Side-chain swaps in a nanobody against a glutaredoxin domain-containing protein

The site on this glutaredoxin domain-containing protein from Gammaproteobacteria posed a mixed chemical problem: nonpolar helix side chains lay beside a glycine-rich loop that offered exposed backbone and a positively charged arginine. A binder had to cover the greasy surface while providing partners for the polar groups. Nothing was tested at the bench, and all structures and effects on binding were computed.

Target sequence: MKKRQTRITLYSSRNCSHCRRAKAYLKEHHIPFTEQDVERNRRAQLDFMRAGGRGVPLIMVGEQQVHGFEPRQLQRALRQAGFDV

Starting nanobody (VHH): EVQLVESGGGLVQAGGSLRLFCAASGFTYDIFISAWLRQAPGKRREWVADITLGGSTEYADSVKDRFTISRDNAKNTVSLQMNSLKPEDTAIYFCARPDGWEYIPPDDWEKSLAYWGQGTQVTVSS

This is the structural model for those sequences.
Amino acid sequence: MKKRQTRITLYSSRNCSHCRRAKAYLKEHHIPFTEQDVERNRRAQLDFMRAGGRGVPLIMVGEQQVHGFEPRQLQRALRQAGFDV
Amino acid sequence: EVQLVESGGGLVQAGGSLRLFCAASGFTYDIFISAWLRQAPGKRREWVADITLGGSTEYADSVKDRFTISRDNAKNTVSLQMNSLKPEDTAIYFCARPDGWEYIPPDDWEKSLAYWGQGTQVTVSS
């Protein structure tokens, strides 16, 4: 059965080098994701805090949380969600 | 402009309590995360606790259940309540924060902290 892929959300801010690296990683591996700027989008800021965010980047892989840009941890989370990385 | 100034340090007997304050000035925006660190004589700096704008807290194991970090967003101050103090808690205590909203990795926090106060001395006598 072909079903919906796990949703990926990148919480980010302006002038965030680790956010840029995280975005580049997701783009390089063709991972679809939604980017939410926690400084400029009040709803994204509230969602980020409710999800337990403690700073950017925060990458949600479904309900899994990857704090900061940790490539090995991000790869593991994405593989567990069925992405080819 | 952002300036961080610690206060509240001093001499206290073992088992006693002390409250430290960190005042931030020279800004017009919310500071998302603030941290307390300390440096004992002859030792490397260690992370003690941090608190987010939303009130989420984390503590080093060595101070968990004895120290409480809190913040007053209206006054832009952060405090550290230190109870059941031990001689091992003797150190210069610093408040610090990252630039913007950057995450502070537990095992690599020094690179993430961009702004520091001058520090306040806490001395716990036996």
């Amino acid at each position: 059965m072909k079903k919906r892929q796990t949703r990926i959300t990148l919480y980010s801010s302006r002038n965030c080098s680790h956010c840029r690296r995280a975005k580049a990683y997701l783009k390089e591996h063709h991972i679809p994701f939604t980017e939410q700027d926690v400084e400029r989008n009040r709803r994204a800021q509230l969602d980020f805090m409710r999800a337990g965010g403690r700073g950017v980047p925060l990458i949600m892989v479904g309900e899994q949380q990857v704090h900061g840009f940790e490539p090995r941890q991000l790869q593991r989370a994405l593989r567990q969600a069925g992405f080819d990385v | 402009e952002v300036q961080l100034v610690e206060s509240g340090g001093g001499l206290v007997q073992a088992g006693g309590s002390l409250r430290l304050f960190c005042a931030a000035s020279g800004f017009t925006y919310d500071i998302f995360i603030s941290a307390w660190l300390r440096q004992a004589p002859g030792k490397r700096r260690e992370w003690v606790a941090d608190i987010t704008l939303g009130g989420s807290t984390e503590y080093a194991d060595s101070v968990k259940d004895r120290f409480t970090i809190s913040r007053d967003n209206a006054k832009n101050t952060v405090s550290l309540q230190m109870n059941s103090l031990k001689p091992e808690d003797t150190a210069i205590y610093f408040c610090a924060r990252p630039d913007g909203w950057e995450y502070i990795p537990p095992d690599d926090w020094e690179k993430s902290l961009a702004y520091w106060g001058q520090g306040t001395q806490v001395t716990v006598s036996s």

Residues were numbered sequentially along each chain, without an antibody numbering scheme. The starting design, which served as the first lead, used all three binding loops. In CDR1, Phe32 lay against target Phe48, Met49 and the adjoining loop. CDR2 gathered around target Arg54, while Trp101 and Tyr103 of CDR3 formed main-chain hydrogen bonds with target Val56. Each design was made from the current lead and compared with it; all swaps were in the binder.

Given S56W, E58W, W101L and Y103W, the model expected diminished binding. Binder Ser56 had hydrogen-bonded to target Arg54, with binder Glu58 alongside, and tryptophans may have crowded this polar cluster. Both residues paired with target Val56 also changed size. The variant could not be placed reliably, so its contacts were unknown.

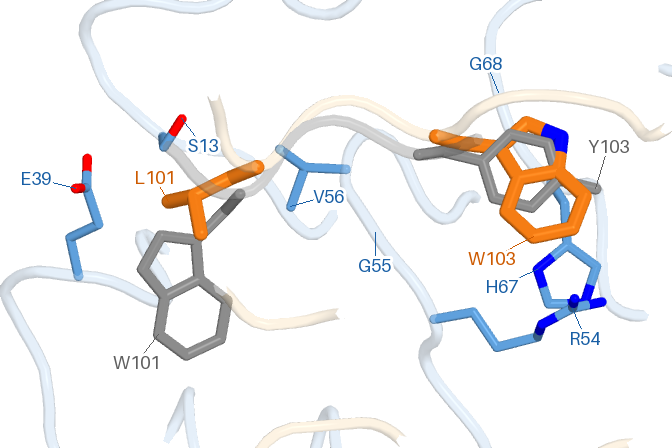
W101L and Y103W near target Glu39, Val56 and His67, with old side chains gray, new ones orange and target residues blue. The close-ups each come from a single predicted structure, whose polar contacts are dashed; the description keeps to bonds found in a majority of the models.

Once T52D and G54K were in the sequence, predicted affinity was lower. Binder Thr52 had rested against target Arg54, and binder Gly54 had only grazed target Met49. Aspartate might seem a natural partner for arginine, but charges are costly to remove from water. Without a dependable structure, neither new charge could be blamed alone.

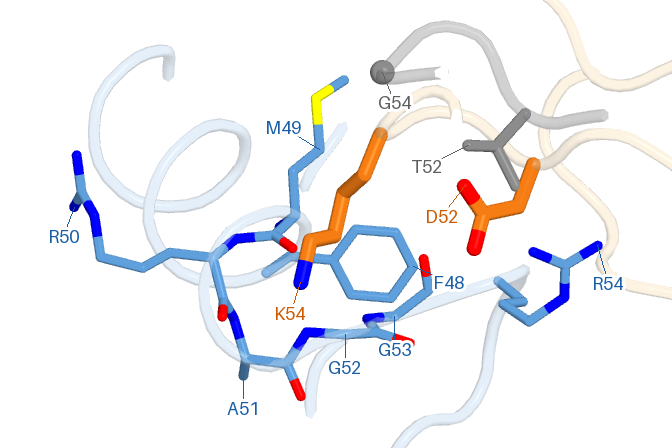
G54K and T52D overlaid on the lead's pose, near target Met49, Gly53 and Arg54.

The computed consequence of E58D and W101E was greatly weakened binding. Binder Trp101 had covered target Val38, Glu39, Gln45 and Phe48. Glutamate there would bring a negative charge toward nonpolar side chains and another acid, a plausible mismatch, while binder Asp58 had less reach toward target Arg54. No clear binding geometry emerged.

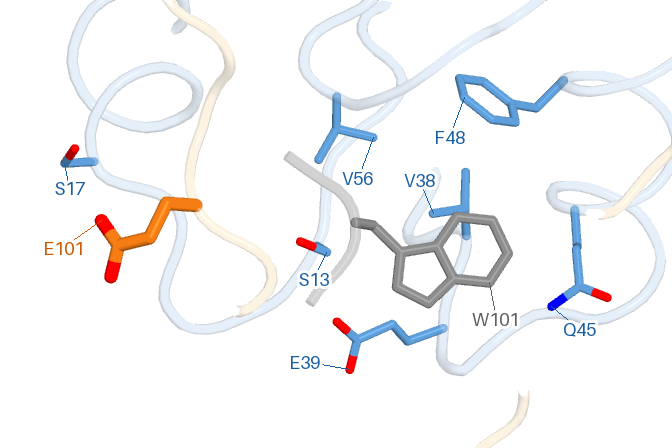
W101E superimposed on the lead's pose, among target Val38, Glu39, Gln45 and Phe48.

For F32H, T52N, G54W and E58D, predicted binding was lower, and the orientation uncertain. Histidine offered a more polar ring where binder Phe32 had met target Phe48 and Met49. The other swaps reshaped CDR2 near target Arg54 and removed a flexible glycine, leaving several possible causes.

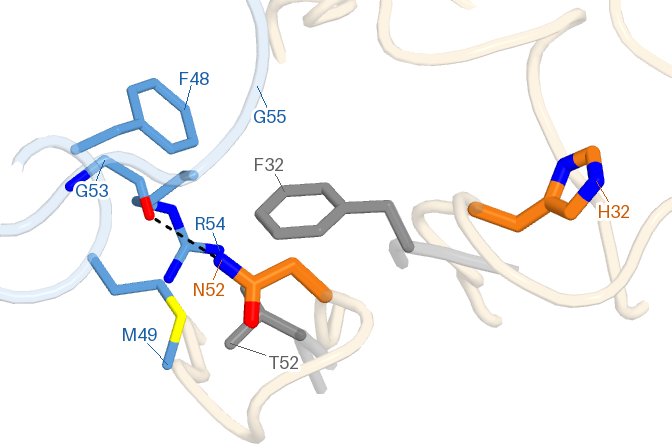
F32H and T52N with target Phe48, Met49 and Arg54.

The modelled interaction between the target and the variant carrying I33A, D50H, G54I and Y103L suffered badly. Binder Asp50 had formed a salt bridge with target Arg54, which histidine could not reproduce. Leucine also removed the flat ring that had lain along target Gly55, His67 and Gly68. Either loss could have mattered, but the new contacts were unresolved.

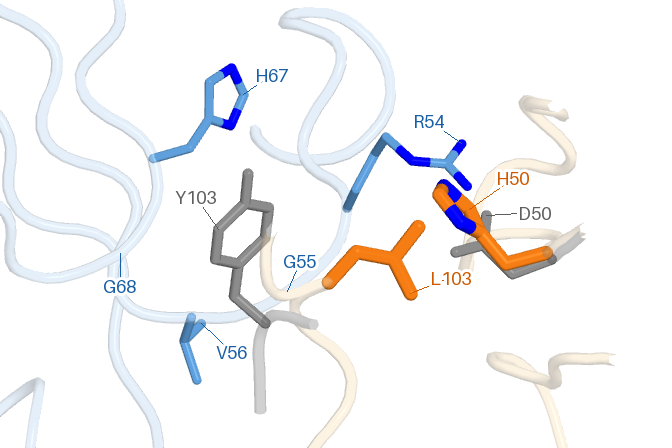
Y103L and D50H overlaid on the lead's pose, beside target Arg54, His67 and Gly68.

Given F32P and I33P, the model expected sharply diminished binding. Binder Phe32 had spanned the target's helix and loop, whereas binder Ile33 had only brushed target Arg54. Consecutive prolines restrict the backbone and remove its amide hydrogens, so they may have distorted CDR1, which would fit the lack of a settled complex.

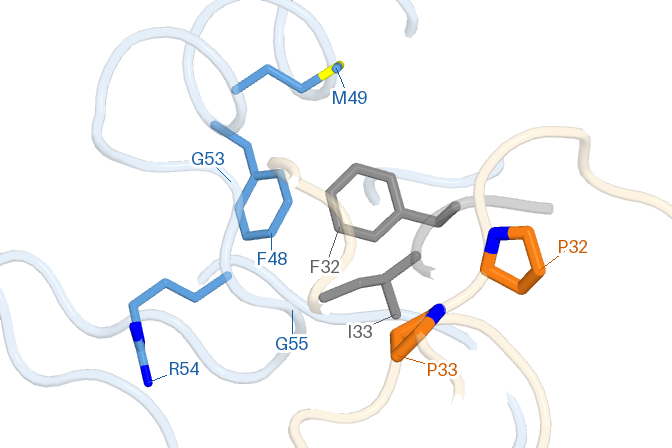
F32P and I33P near target Phe48, Met49 and Arg54.

Once I33Q, S56W, E102M and Y103H were introduced, computed affinity was much lower. The binder gave up the Ser56 hydroxyl near target Arg54 and had a smaller ring to offer target His67. Binder Ile33 and Glu102 had made only marginal contacts, although the variant's doubtful placement meant that their swaps could not be dismissed.

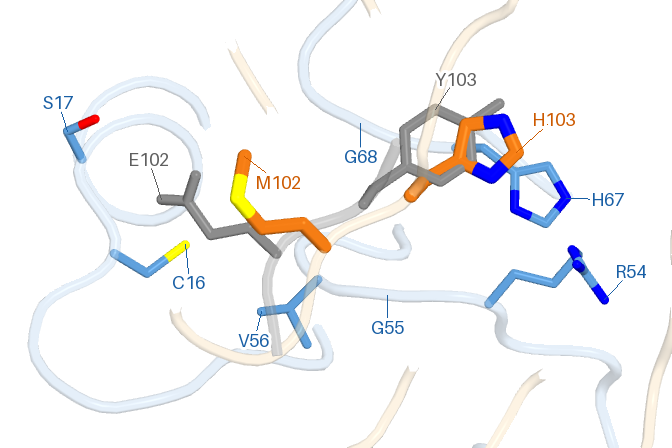
Y103H and E102M laid onto the lead's pose, with target Cys16, Ser17, Val56 and His67.

The predicted consequence of F32Q, L53F, E58Y and Y103W was severely weakened binding. Binder Phe32 and Leu53 had both given target Met49 nonpolar company. Glutamine made the first position polar, while the other swaps added bulk across the interface. Poorer fit was plausible, but no trustworthy arrangement was available to confirm it.

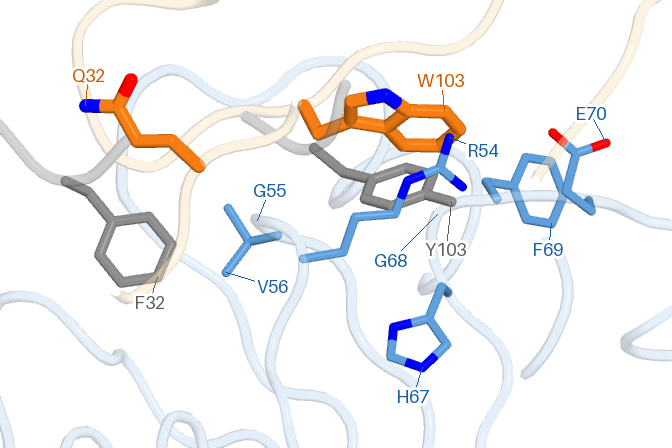
Y103W and F32Q with target Arg54, Val56, His67 and Phe69.

For T52P and E102I, modelled binding was far lower, with no well-defined docking. Proline may have bent CDR2 where binder Thr52 had met target Arg54. Isoleucine, meanwhile, removed a carboxylate that had skirted target Asn15, Cys16 and Ser17, a largely polar edge.

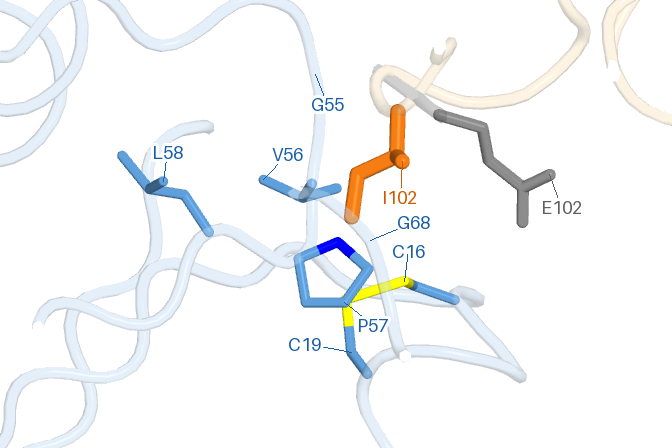
E102I superimposed on the lead's pose, near target Cys16, Cys19 and Val56.

The interaction between the target and the variant with T57A, E58R, W101L and E102G was predicted to suffer. Binder Glu58 had lain against target Arg54, which binder Thr57 scarcely reached. The swaps reversed the charge there and trimmed adjacent CDR3 side chains, with glycine possibly loosening the backbone that paired with target Val56. The resulting contacts could not be assigned.

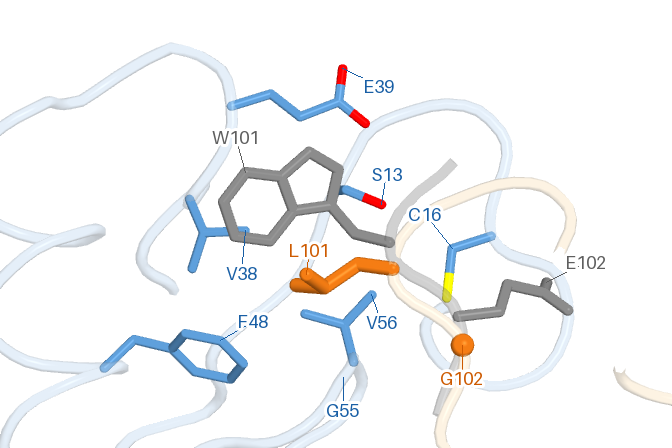
W101L and E102G overlaid on the lead's pose, near target Cys16, Glu39, Phe48 and Val56.

Given E102W and Y103S, the model expected reduced binding, and the starting design remained the current lead. Serine was probably too small to replace binder Tyr103 against target His67 and Gly68. Adding a large ring at the preceding position apparently did not compensate, although its location was uncertain.

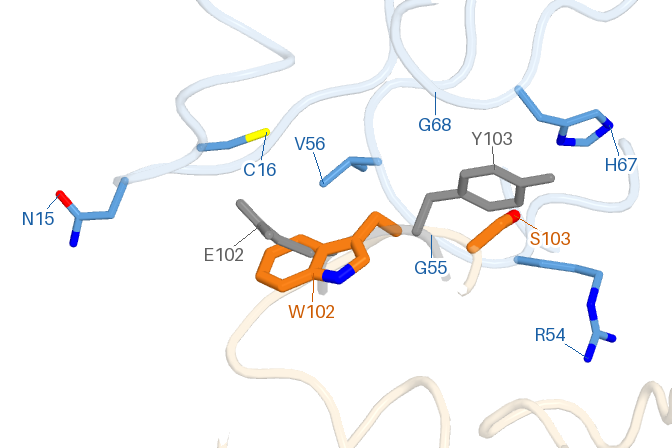
Y103S and E102W laid onto the lead's pose, with target Asn15, Cys16, His67 and Gly68.

Once E58R and W101L were in the sequence, predicted affinity was far higher, and this design became the current lead. Binder Leu101 kept the main-chain bond to target Val56 and contact with Glu39, but gave up target Val38, Gln45 and Phe48. Binder Ile33 settled against target Arg54 and binder Glu102 against target Cys16, while binder Phe32 exchanged target Arg54 and Gly55 for Gln45. The smaller leucine may have let the loops reseat, though neither swap was tested alone. Binder Arg58 sat against the like-charged target Arg54, which did not readily explain a gain. The earlier design with this pair had also carried T57A and E102G, so one or both of those had erased the benefit.

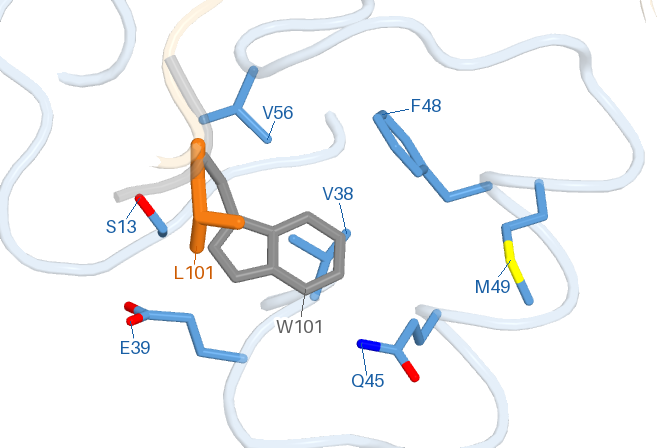
W101L among target Val38, Glu39, Gln45, Phe48 and Val56.

The modelled consequence of I33P and R58K was much weaker binding, without a credible bound structure. Both replaced residues had leaned on target Arg54. Lysine preserved the positive charge, so the likelier cause was proline, which shortened the nonpolar side chain and constrained CDR1.

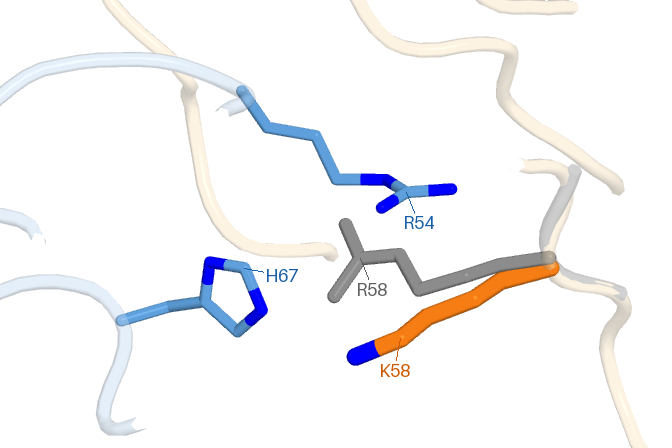
R58K overlaid on the lead's pose, beside target Arg54 and His67.

For F32D, I33L, T57D and Y103F, computed binding was far lower. Aspartate put a charge where binder Phe32 had touched target Gln45, Phe48 and Met49, probably a poor match for that mostly greasy patch. The remaining swaps, including loss of the tyrosine hydroxyl, altered the surroundings of target Arg54 in ways the model left unresolved.

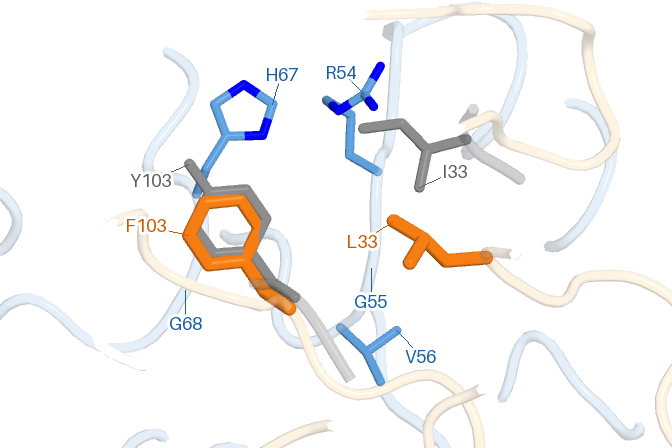
Y103F and I33L with target Arg54, Val56 and His67.

The predicted interaction between the target and the variant with T52N, L53Y, T57A and R58K benefited, and all four swaps passed into the current lead. Whereas binder Thr52 had rested on target Arg54, Asn52 hydrogen-bonded to the backbone of target Met49 and Gly53, a role well suited to an amide and a possible source of the gain. Binder Tyr53, Ala57 and Lys58 kept their predecessors' contacts. Binder Ile31 gained contact with target Gln45 and Met49 as binder Phe32 withdrew from that helix. T52N, T57A and R58K had each appeared in a losing design, suggesting that the accompanying swaps mattered.

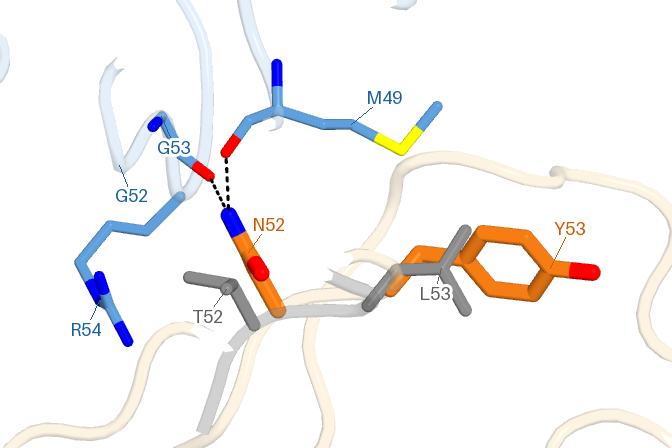
T52N and L53Y beside target Met49, Gly52, Gly53 and Arg54.

Given N52S and L113P, the model expected diminished binding. Binder Ser52 touched target Gly52 but lacked the hydrogen bonds to target Met49 and Gly53, presumably being too short. Binder position 113 had no consistent target contact before or after, although an indirect effect of proline on CDR3 remained possible.

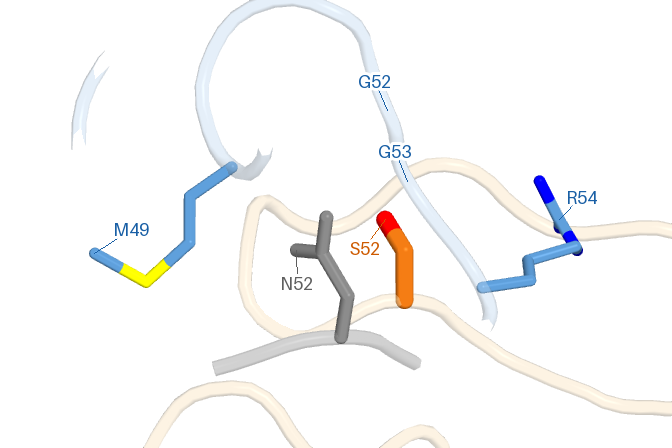
N52S with target Met49, Gly52 and Gly53.

Once D50Y, N52M, Y53I and K58W were present, predicted affinity was much lower. The swaps removed the carboxylate paired with target Arg54 and the amide bonded to the target backbone, and changed the surface facing target Met49. Large, less polar residues probably left those polar groups unsatisfied, though the variant's position was indeterminate.

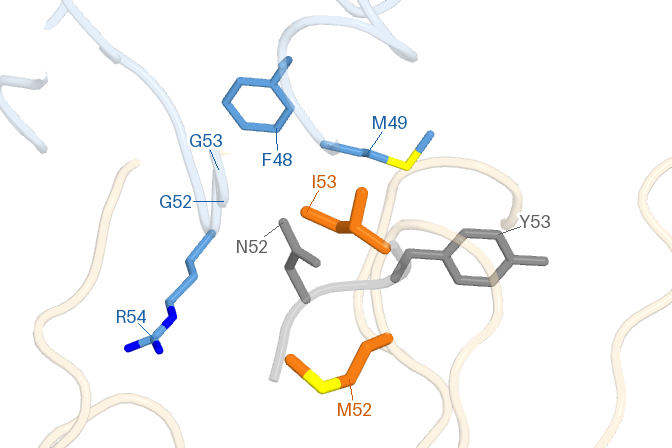
Y53I and N52M near target Phe48, Met49, Gly53 and Arg54.

The best design overall carried T52N, L53Y, T57A, E58K and W101L relative to the start, and was predicted to bind far better than it.

Final nanobody: EVQLVESGGGLVQAGGSLRLFCAASGFTYDIFISAWLRQAPGKRREWVADINYGGSAKYADSVKDRFTISRDNAKNTVSLQMNSLKPEDTAIYFCARPDGLEYIPPDDWEKSLAYWGQGTQVTVSS

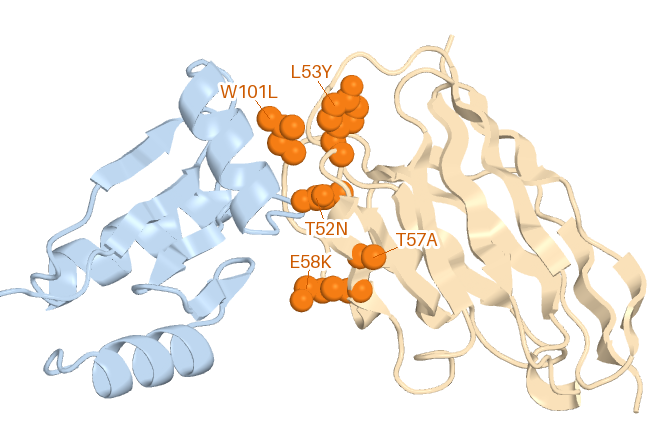
The whole final complex, with the target pale blue, the binder pale orange and side chains that differ from the start as orange spheres.

Taken together, the predictions favored a binder that surrounded target Arg54 with an acid at binder position 50, a small hydrogen-bonding residue at 56 and a nonpolar side chain at 33. Arginine or lysine was accommodated at 58 despite the like charge. Along the target helix, they favored binder Asn52 for its backbone hydrogen bonds, with nonpolar cover from binder Ile31 over target Phe48 and Met49 and from binder Tyr53 over the latter. Binder Asp30 supplied a salt bridge to target Arg42, although binder positions 30 and 31 were never varied.

In CDR3, the favored arrangement kept main-chain pairing with target Val56, using leucine at binder position 101 and tyrosine at 103, the ring lying along target His67 and Gly68. Between them, binder Glu102 touched target Cys16 and hydrogen-bonded to the backbone of target Ser17. The predictions disfavored designs with new prolines in the binding loops, tryptophans around target Arg54, acids at binder positions 32 or 101, or replacements for binder Asp50, Glu102 or Tyr103. Because every design combined swaps, these preferences were better supported as combinations than as rules for single residues.